# Mutations in a helical minibinder against HspQ

The heat shock protein HspQ has a single tryptophan, which shares the site examined here with a histidine-bearing loop and a run of aspartates. An 85-residue helical minibinder was mutated against this surface. All structures and binding effects below were computed, and none was measured.

Target sequence: MIASKFGIGQQVRHSLHGYLGVVIDIDPEYSLAPPEPDEVANNKTLRSSPWYHVVIEDDDGQPVHTYLAEAQLTYEDVDAHPEQPSLDELAASIRHQLQAPHLRN

Starting binder sequence: SVEELREELREMIRAYVEDPGVTLEEIFEGIREIEKMIKEAKEEVRASNLSEEEKERRLNELRQMKPKMINRLFLLYFKVEERNQ

The binder initially met HspQ through helix 3, with support from helix 2. Each variant was built from and compared with the reference, meaning the best design up to that point.

## Phenylalanine 28 to methionine

Mutating phenylalanine 28 to methionine left predicted binding essentially unchanged, and the starting design remained the reference. The helix 2 ring had rested on target Leu16, whereas methionine found no lasting partner. A new salt bridge from binder Arg63 to target Asp60 may have offset the loss.

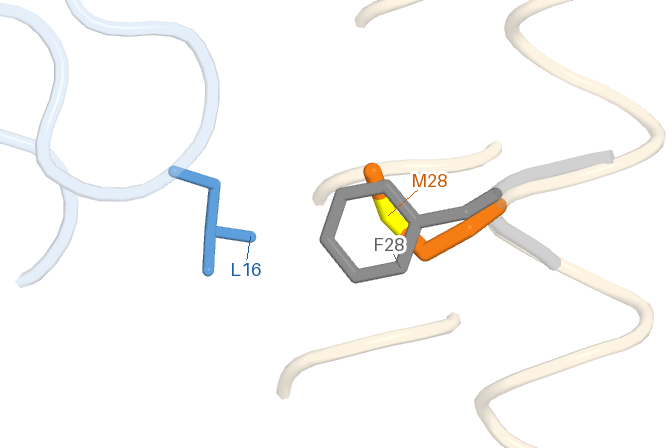
Phenylalanine 28 to methionine beside target Leu16, with the old side chain gray, the new one orange and the target blue. The close-ups each come from a single predicted structure, whose polar contacts are dashed; the description keeps to bonds found in a majority of the models.

## Phenylalanine 74 to isoleucine and phenylalanine 78 to glutamine

Changing phenylalanine 74 to isoleucine and phenylalanine 78 to glutamine was predicted to weaken binding greatly. On helix 3, Phe74 had covered target His14, Leu16 and His17, and Phe78 had lain against target Ala71 and Gln72. The variant could not be placed reliably, so its contacts were unknown and neither mutation could be singled out.

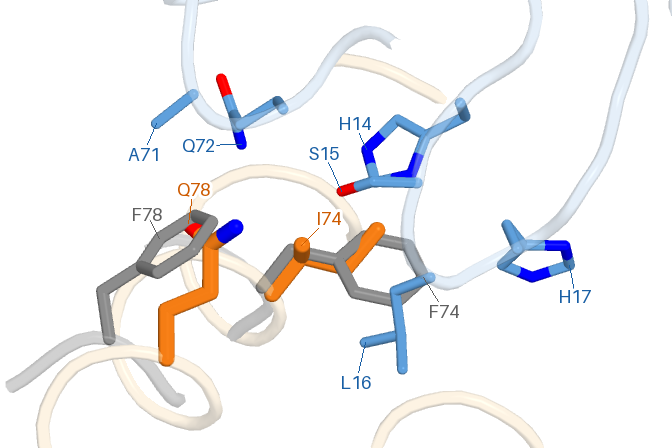
Phenylalanine 74 to isoleucine and phenylalanine 78 to glutamine, with target His14, Leu16, His17, Ala71 and Gln72.

## Lysine 42 to tyrosine and lysine 66 to asparagine

The modelled interface deteriorated sharply on mutating lysine 42 to tyrosine and lysine 66 to asparagine. Lys42 on helix 2 had formed salt bridges with target Asp58 and Asp60, and Lys66 on helix 3 with target Asp59. No dependable binding arrangement emerged, plausibly because neutral side chains could not complement this acidic patch.

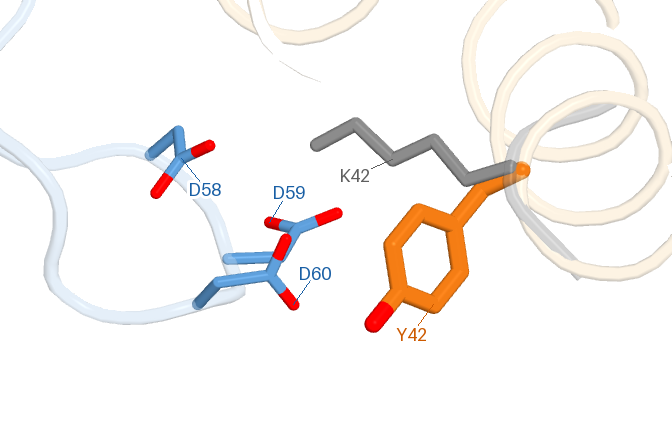
Lysine 42 to tyrosine near target Asp58, Asp59 and Asp60, with the variant overlaid on the reference pose.

## Phenylalanine 74 to valine

Mutation of phenylalanine 74 to valine was expected to reduce affinity. Valine kept the ring's contacts with target His14, Leu16 and His17 and also reached target Gln72, so lost partners did not explain the result. A short, branched hydrocarbon may have suited this partly polar surface less well.

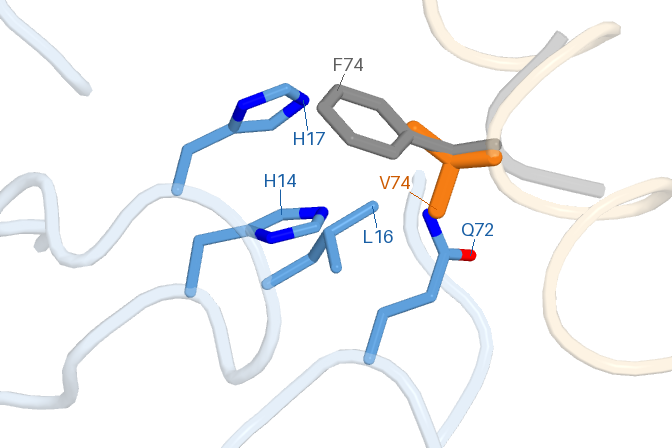
Phenylalanine 74 to valine among target His14, Leu16, His17 and Gln72.

## Arginine 72 to tyrosine

Predicted binding weakened when arginine 72 was changed to tyrosine. A salt bridge from helix 3 to target Glu39 gave way to simple packing, suggesting that the charge mattered. Binder Pro67, Phe74 and Leu75 also lost their respective contacts with target Val64, His17 and Trp51. Gains elsewhere, including a hydrogen bond from binder Glu35 to target His17, did not compensate.

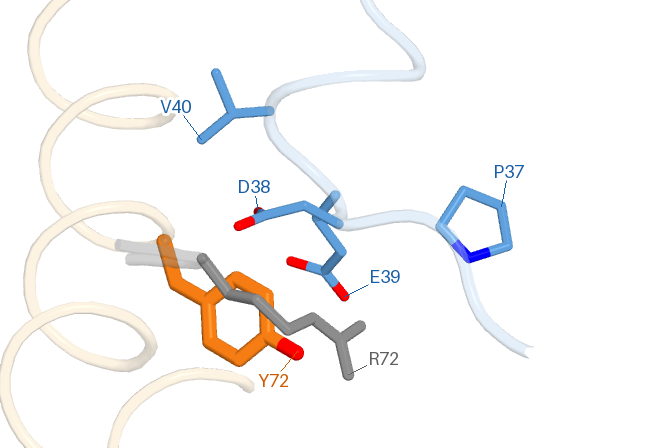
Arginine 72 to tyrosine beside target Pro37, Asp38, Glu39 and Val40.

## Phenylalanine 74 to tyrosine and glutamate 82 to leucine

Together, phenylalanine 74 to tyrosine and glutamate 82 to leucine made little difference to expected affinity and were not kept. Tyrosine stayed against target His14 and Leu16 but lost His17, while binder Phe78 gained target Leu46. Position 82, late in helix 3, only grazed target Asn43 with either side chain.

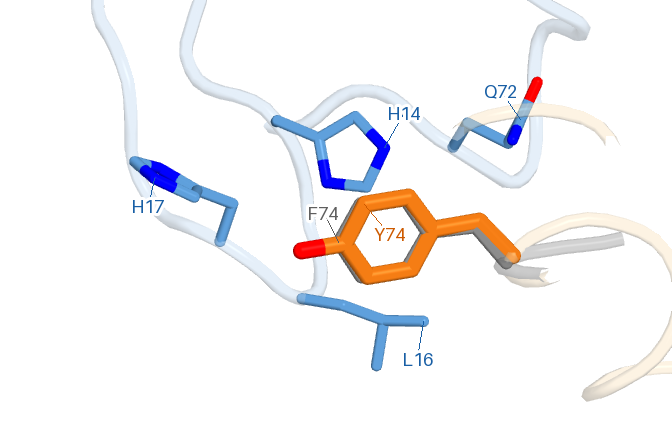
Phenylalanine 74 to tyrosine among target His14, Leu16, His17 and Gln72.

## Arginine 63 to threonine and glutamate 82 to histidine

Combining arginine 63 to threonine with glutamate 82 to histidine was predicted to diminish binding severely. From helix 3, Arg63 had stretched across target Asp58, Gln62 and Val64, forming a salt bridge with Asp58. The shorter, neutral threonine reached only Asp58, with a hydrogen bond. Position 82 lost just a marginal contact with target Asn43, making the arginine the likelier cause, though it was not isolated.

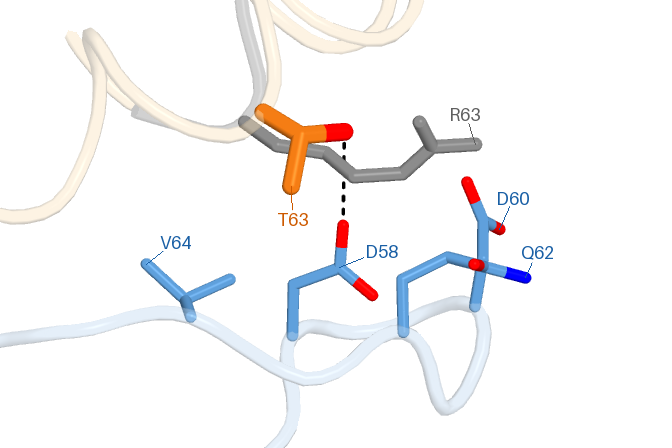
Arginine 63 to threonine with target Asp58, Asp60, Gln62 and Val64.

## Asparagine 71 to histidine and leucine 76 to lysine

Expected affinity fell steeply with asparagine 71 to histidine and leucine 76 to lysine, both on helix 3. Asn71 had hydrogen-bonded to target Gln72, while Leu76 had only brushed target Glu39. The bulkier histidine may have disrupted a close polar fit, but the variant's placement was too uncertain to show this or to separate the mutations.

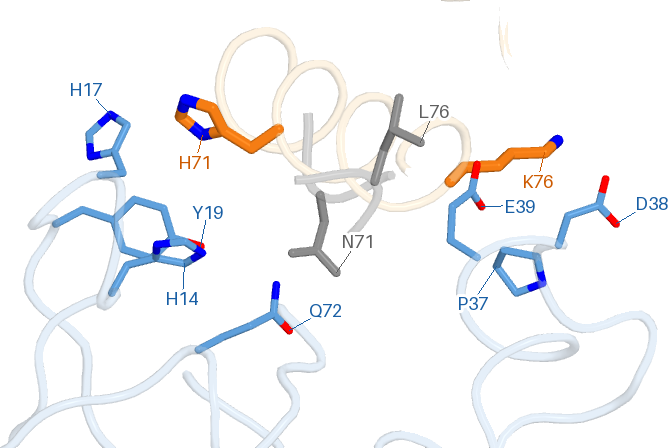
Asparagine 71 to histidine and leucine 76 to lysine, overlaid on the reference pose near target His14, His17, Glu39 and Gln72.

## Phenylalanine 78 to leucine

Changing phenylalanine 78 to leucine was predicted to strengthen binding, and this variant became the reference. The ring had packed against target Ala71 and Gln72, which leucine touched only lightly, so the contacts did not explain the gain. A smaller, helix-friendly side chain may have been easier to accommodate.

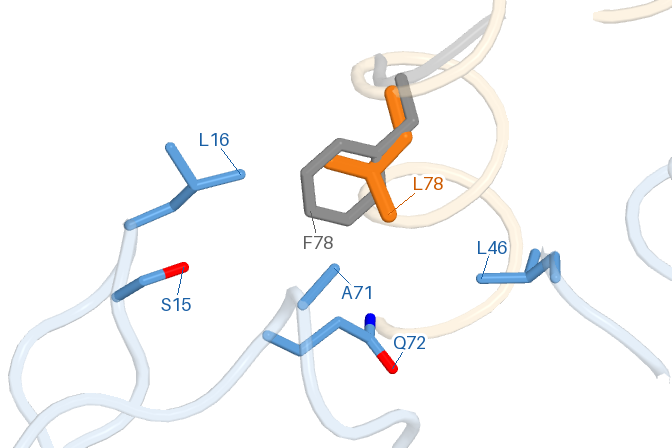
Phenylalanine 78 to leucine near target Leu16, Leu46, Ala71 and Gln72.

## Phenylalanine 28 to methionine and proline 67 to alanine

With phenylalanine 28 to methionine and proline 67 to alanine, the modelled interface improved, and both were carried forward. Position 28 lost a faint contact with target Leu16, and Ala67 merely skimmed target Val64 and Thr66, where proline had packed. Binder Lys66 took over the salt bridge to target Asp58 from binder Arg63, which settled against target Asp60, and binder Val17 left target Glu39.

Since the methionine alone had been neutral in the starting design, alanine was the likelier contributor. It may have relieved strain in helix 3, because proline lacks the backbone hydrogen that a regular helix needs.

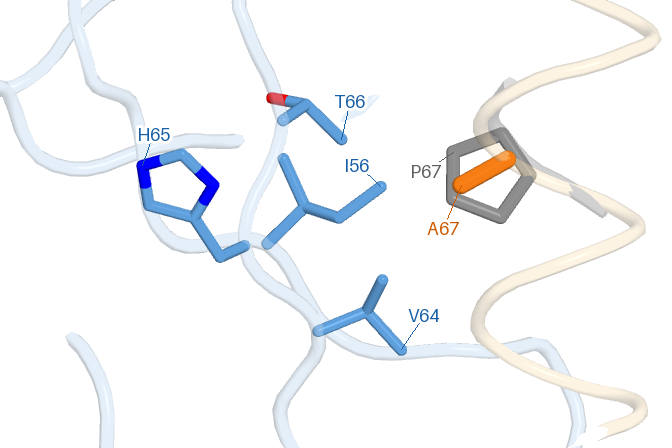
Proline 67 to alanine beside target Ile56, Val64, His65 and Thr66.

## Phenylalanine 74 to aspartate

Mutation of phenylalanine 74 to aspartate was expected to enhance affinity, giving a new reference. Aspartate gave up target His14 and Leu16 but stayed against His17 and hydrogen-bonded to it. On helix 2, binder Met28 and Ile31 gained packing on target Leu16 and His17, respectively. A carboxylate can accept a hydrogen bond from histidine as valine cannot, which may explain why these small side chains fared so differently.

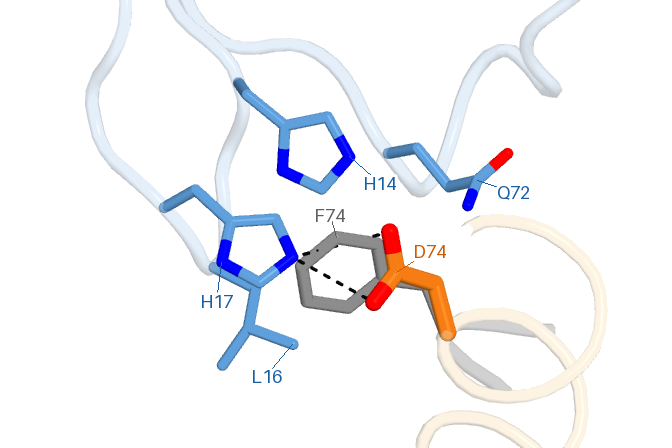
Phenylalanine 74 to aspartate among target His14, Leu16, His17 and Gln72.

## Arginine 46 to alanine and isoleucine 70 to valine

Predicted binding held level after arginine 46 to alanine and isoleucine 70 to valine, so the reference stood. Alanine removed a salt bridge from helix 2 to target Asp60, and position 70 on helix 3 stayed at the fringe of target His17. That bridge may have been dispensable because binder Lys42 and Arg63 also engaged the same aspartate.

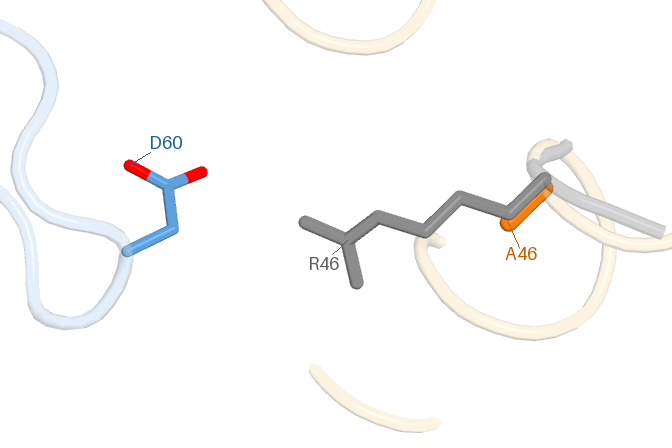
Arginine 46 to alanine opposite target Asp60.

## Arginine 63 to leucine

Changing arginine 63 to leucine was predicted to weaken binding. Leucine preserved packing on target Asp58 and Val64 but lost Gln62 and the salt bridge to Asp60. Binder Lys42 also lost its bridge to target Asp59. Hydrocarbon alone apparently replaced only part of what arginine's length and charge had supplied.

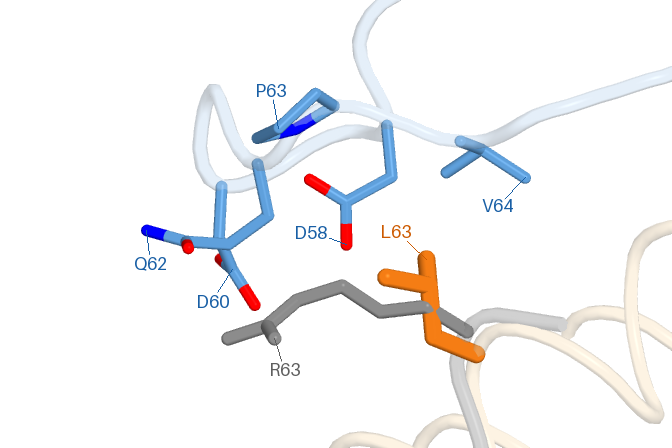
Arginine 63 to leucine with target Asp58, Asp60, Gln62 and Val64.

## Valine 17 to arginine and leucine 75 to valine

The modelled interface deteriorated with valine 17 to arginine and leucine 75 to valine. On helix 1, Val17 had by then regained target Glu39, and arginine kept that contact while adding a hydrogen bond to the backbone of target Pro37. On helix 3, position 75 stayed on target Glu39 but exchanged Trp51 for Val40, and binder Leu76 closed onto target Glu39. Falling short of the tryptophan was a plausible cause, although neither mutation was tried alone.

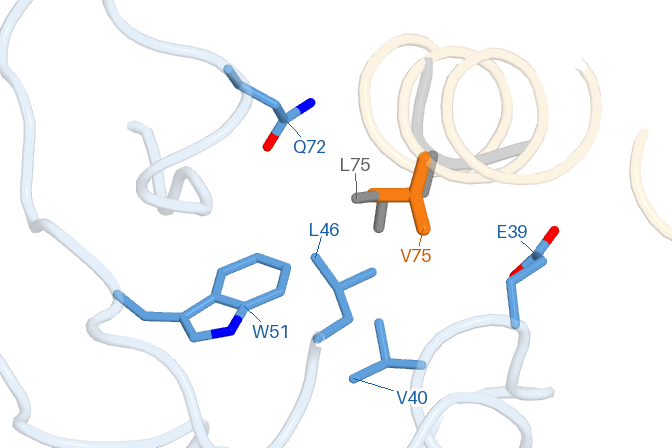
Leucine 75 to valine near target Glu39, Val40 and Trp51.

## Leucine 78 to proline

Mutating leucine 78 to proline was expected to reduce affinity. In the reference, leucine now rested on target Gln72, whereas proline made no stable contact, and binder Met28 came away from target Leu16. Proline probably distorted helix 3 as well as shortening the side chain's reach.

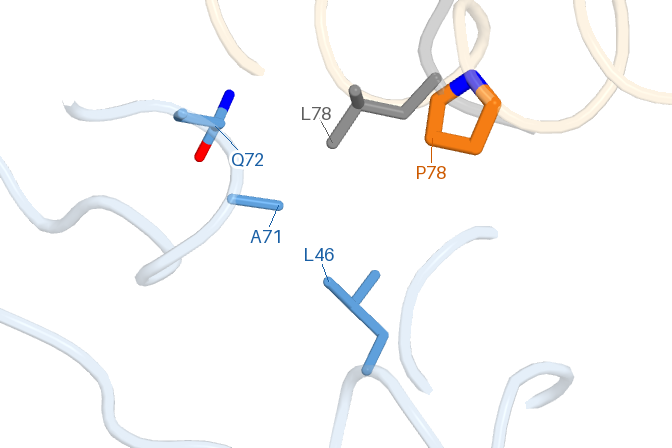
Leucine 78 to proline near target Leu46, Ala71 and Gln72.

## Arginine 63 to glutamate and leucine 78 to valine

A large loss of predicted binding followed arginine 63 to glutamate and leucine 78 to valine. Where arginine had paired with target Asp60, glutamate put a negative charge beside target Asp58, which lost its salt bridges to binder Lys42 and Lys66. Position 78 went from packing on target Gln72 to grazing it and Ala71. Charge repulsion was the likeliest explanation, with valine's share unresolved.

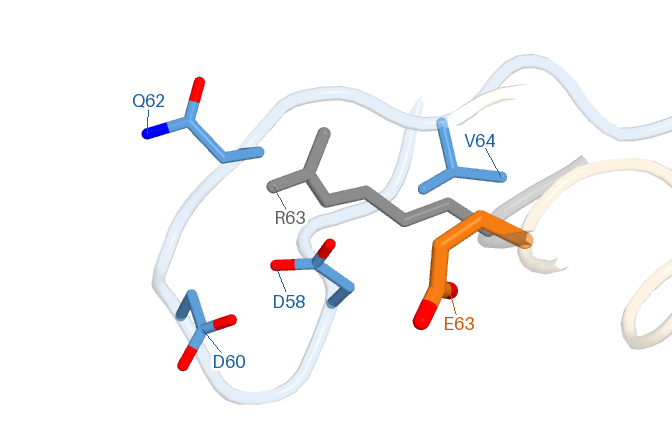
Arginine 63 to glutamate with target Asp58, Asp60, Gln62 and Val64.

## Valine 2 to isoleucine and glutamate 52 to proline

Expected affinity hardly moved with valine 2 to isoleucine and glutamate 52 to proline, and neither was retained. These positions, on helices 1 and 3, had no persistent target contact before or after, which probably explained the tolerance. Binder Arg72 gained packing on target Glu39 without evident benefit.

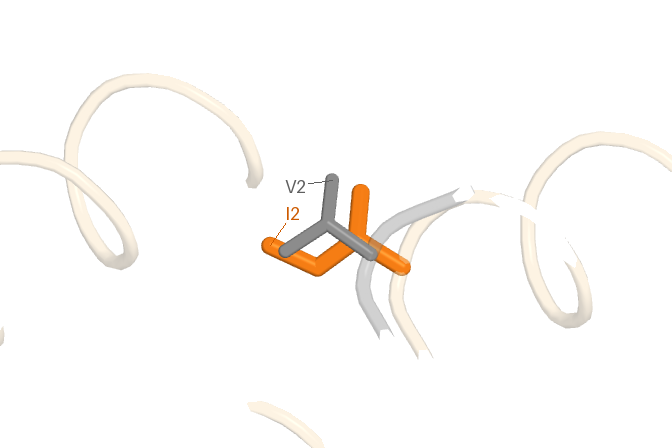
Valine 2 to isoleucine, with no target residue near enough to draw.

## Leucine 76 to phenylalanine

Changing leucine 76 to phenylalanine was predicted to leave binding much the same, so the reference was kept. Both side chains only brushed target Glu39. Binder Arg72 gained packing on that glutamate, binder Leu75 shifted from it to target Gln72, and binder Leu78 lost target Gln72. The larger ring seemed simply to redistribute neighbouring contacts.

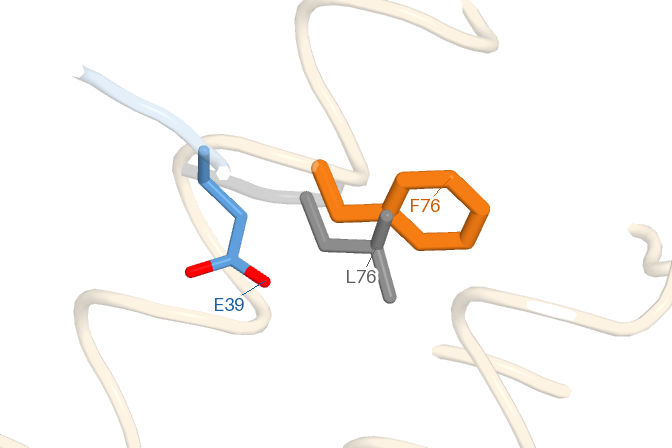
Leucine 76 to phenylalanine beside target Glu39.

## The resulting design and what HspQ favored

The best design combined phenylalanine 28 to methionine, proline 67 to alanine, phenylalanine 74 to aspartate and phenylalanine 78 to leucine. It was predicted to bind far better than the starting design, and its interface was modelled with confidence.

Final binder sequence: SVEELREELREMIRAYVEDPGVTLEEIMEGIREIEKMIKEAKEEVRASNLSEEEKERRLNELRQMKAKMINRLDLLYLKVEERNQ

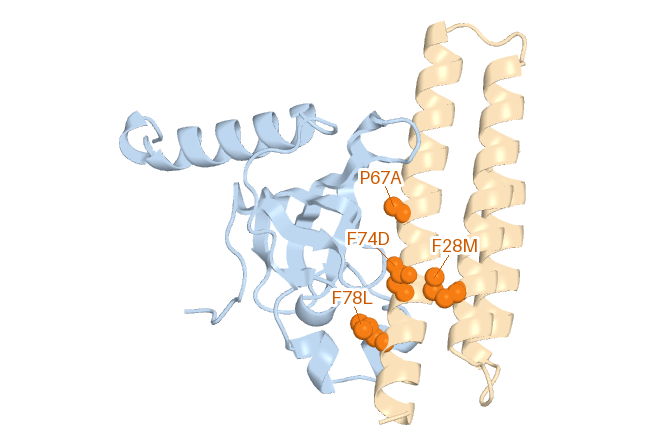
The whole final complex, with the target pale blue, the binder pale orange and side chains that differ from the start as orange spheres.

The predictions favored long, positive side chains facing target Asp58, Asp59 and Asp60. Binder Arg63 had the clearest support, Lys42 and Lys66 were implicated only as a pair, and Arg46 appeared dispensable. Binder Arg72 supplied a similar charge match to target Glu39.

At the target's histidine-bearing loop, the models preferred aspartate at binder position 74, hydrogen-bonded to target His17, with binder Ile31 against that histidine and binder Met28 and Tyr77 covering target Leu16. Leucine was the favored residue at binder position 78. Paired mutations suggested, less firmly, keeping alanine at position 67, a leucine at 75 long enough to reach target Trp51, and an asparagine at 71 to hydrogen-bond with target Gln72 and the backbone of target Tyr67.

The predictions disfavored removing the charge at binder positions 63 or 72, reversing it at 63, putting valine at 74, and placing proline in the stretch of helix 3 that met the target. Overall, they favored matched charges, well-placed hydrogen bonds and moderately sized nonpolar side chains over aromatic bulk.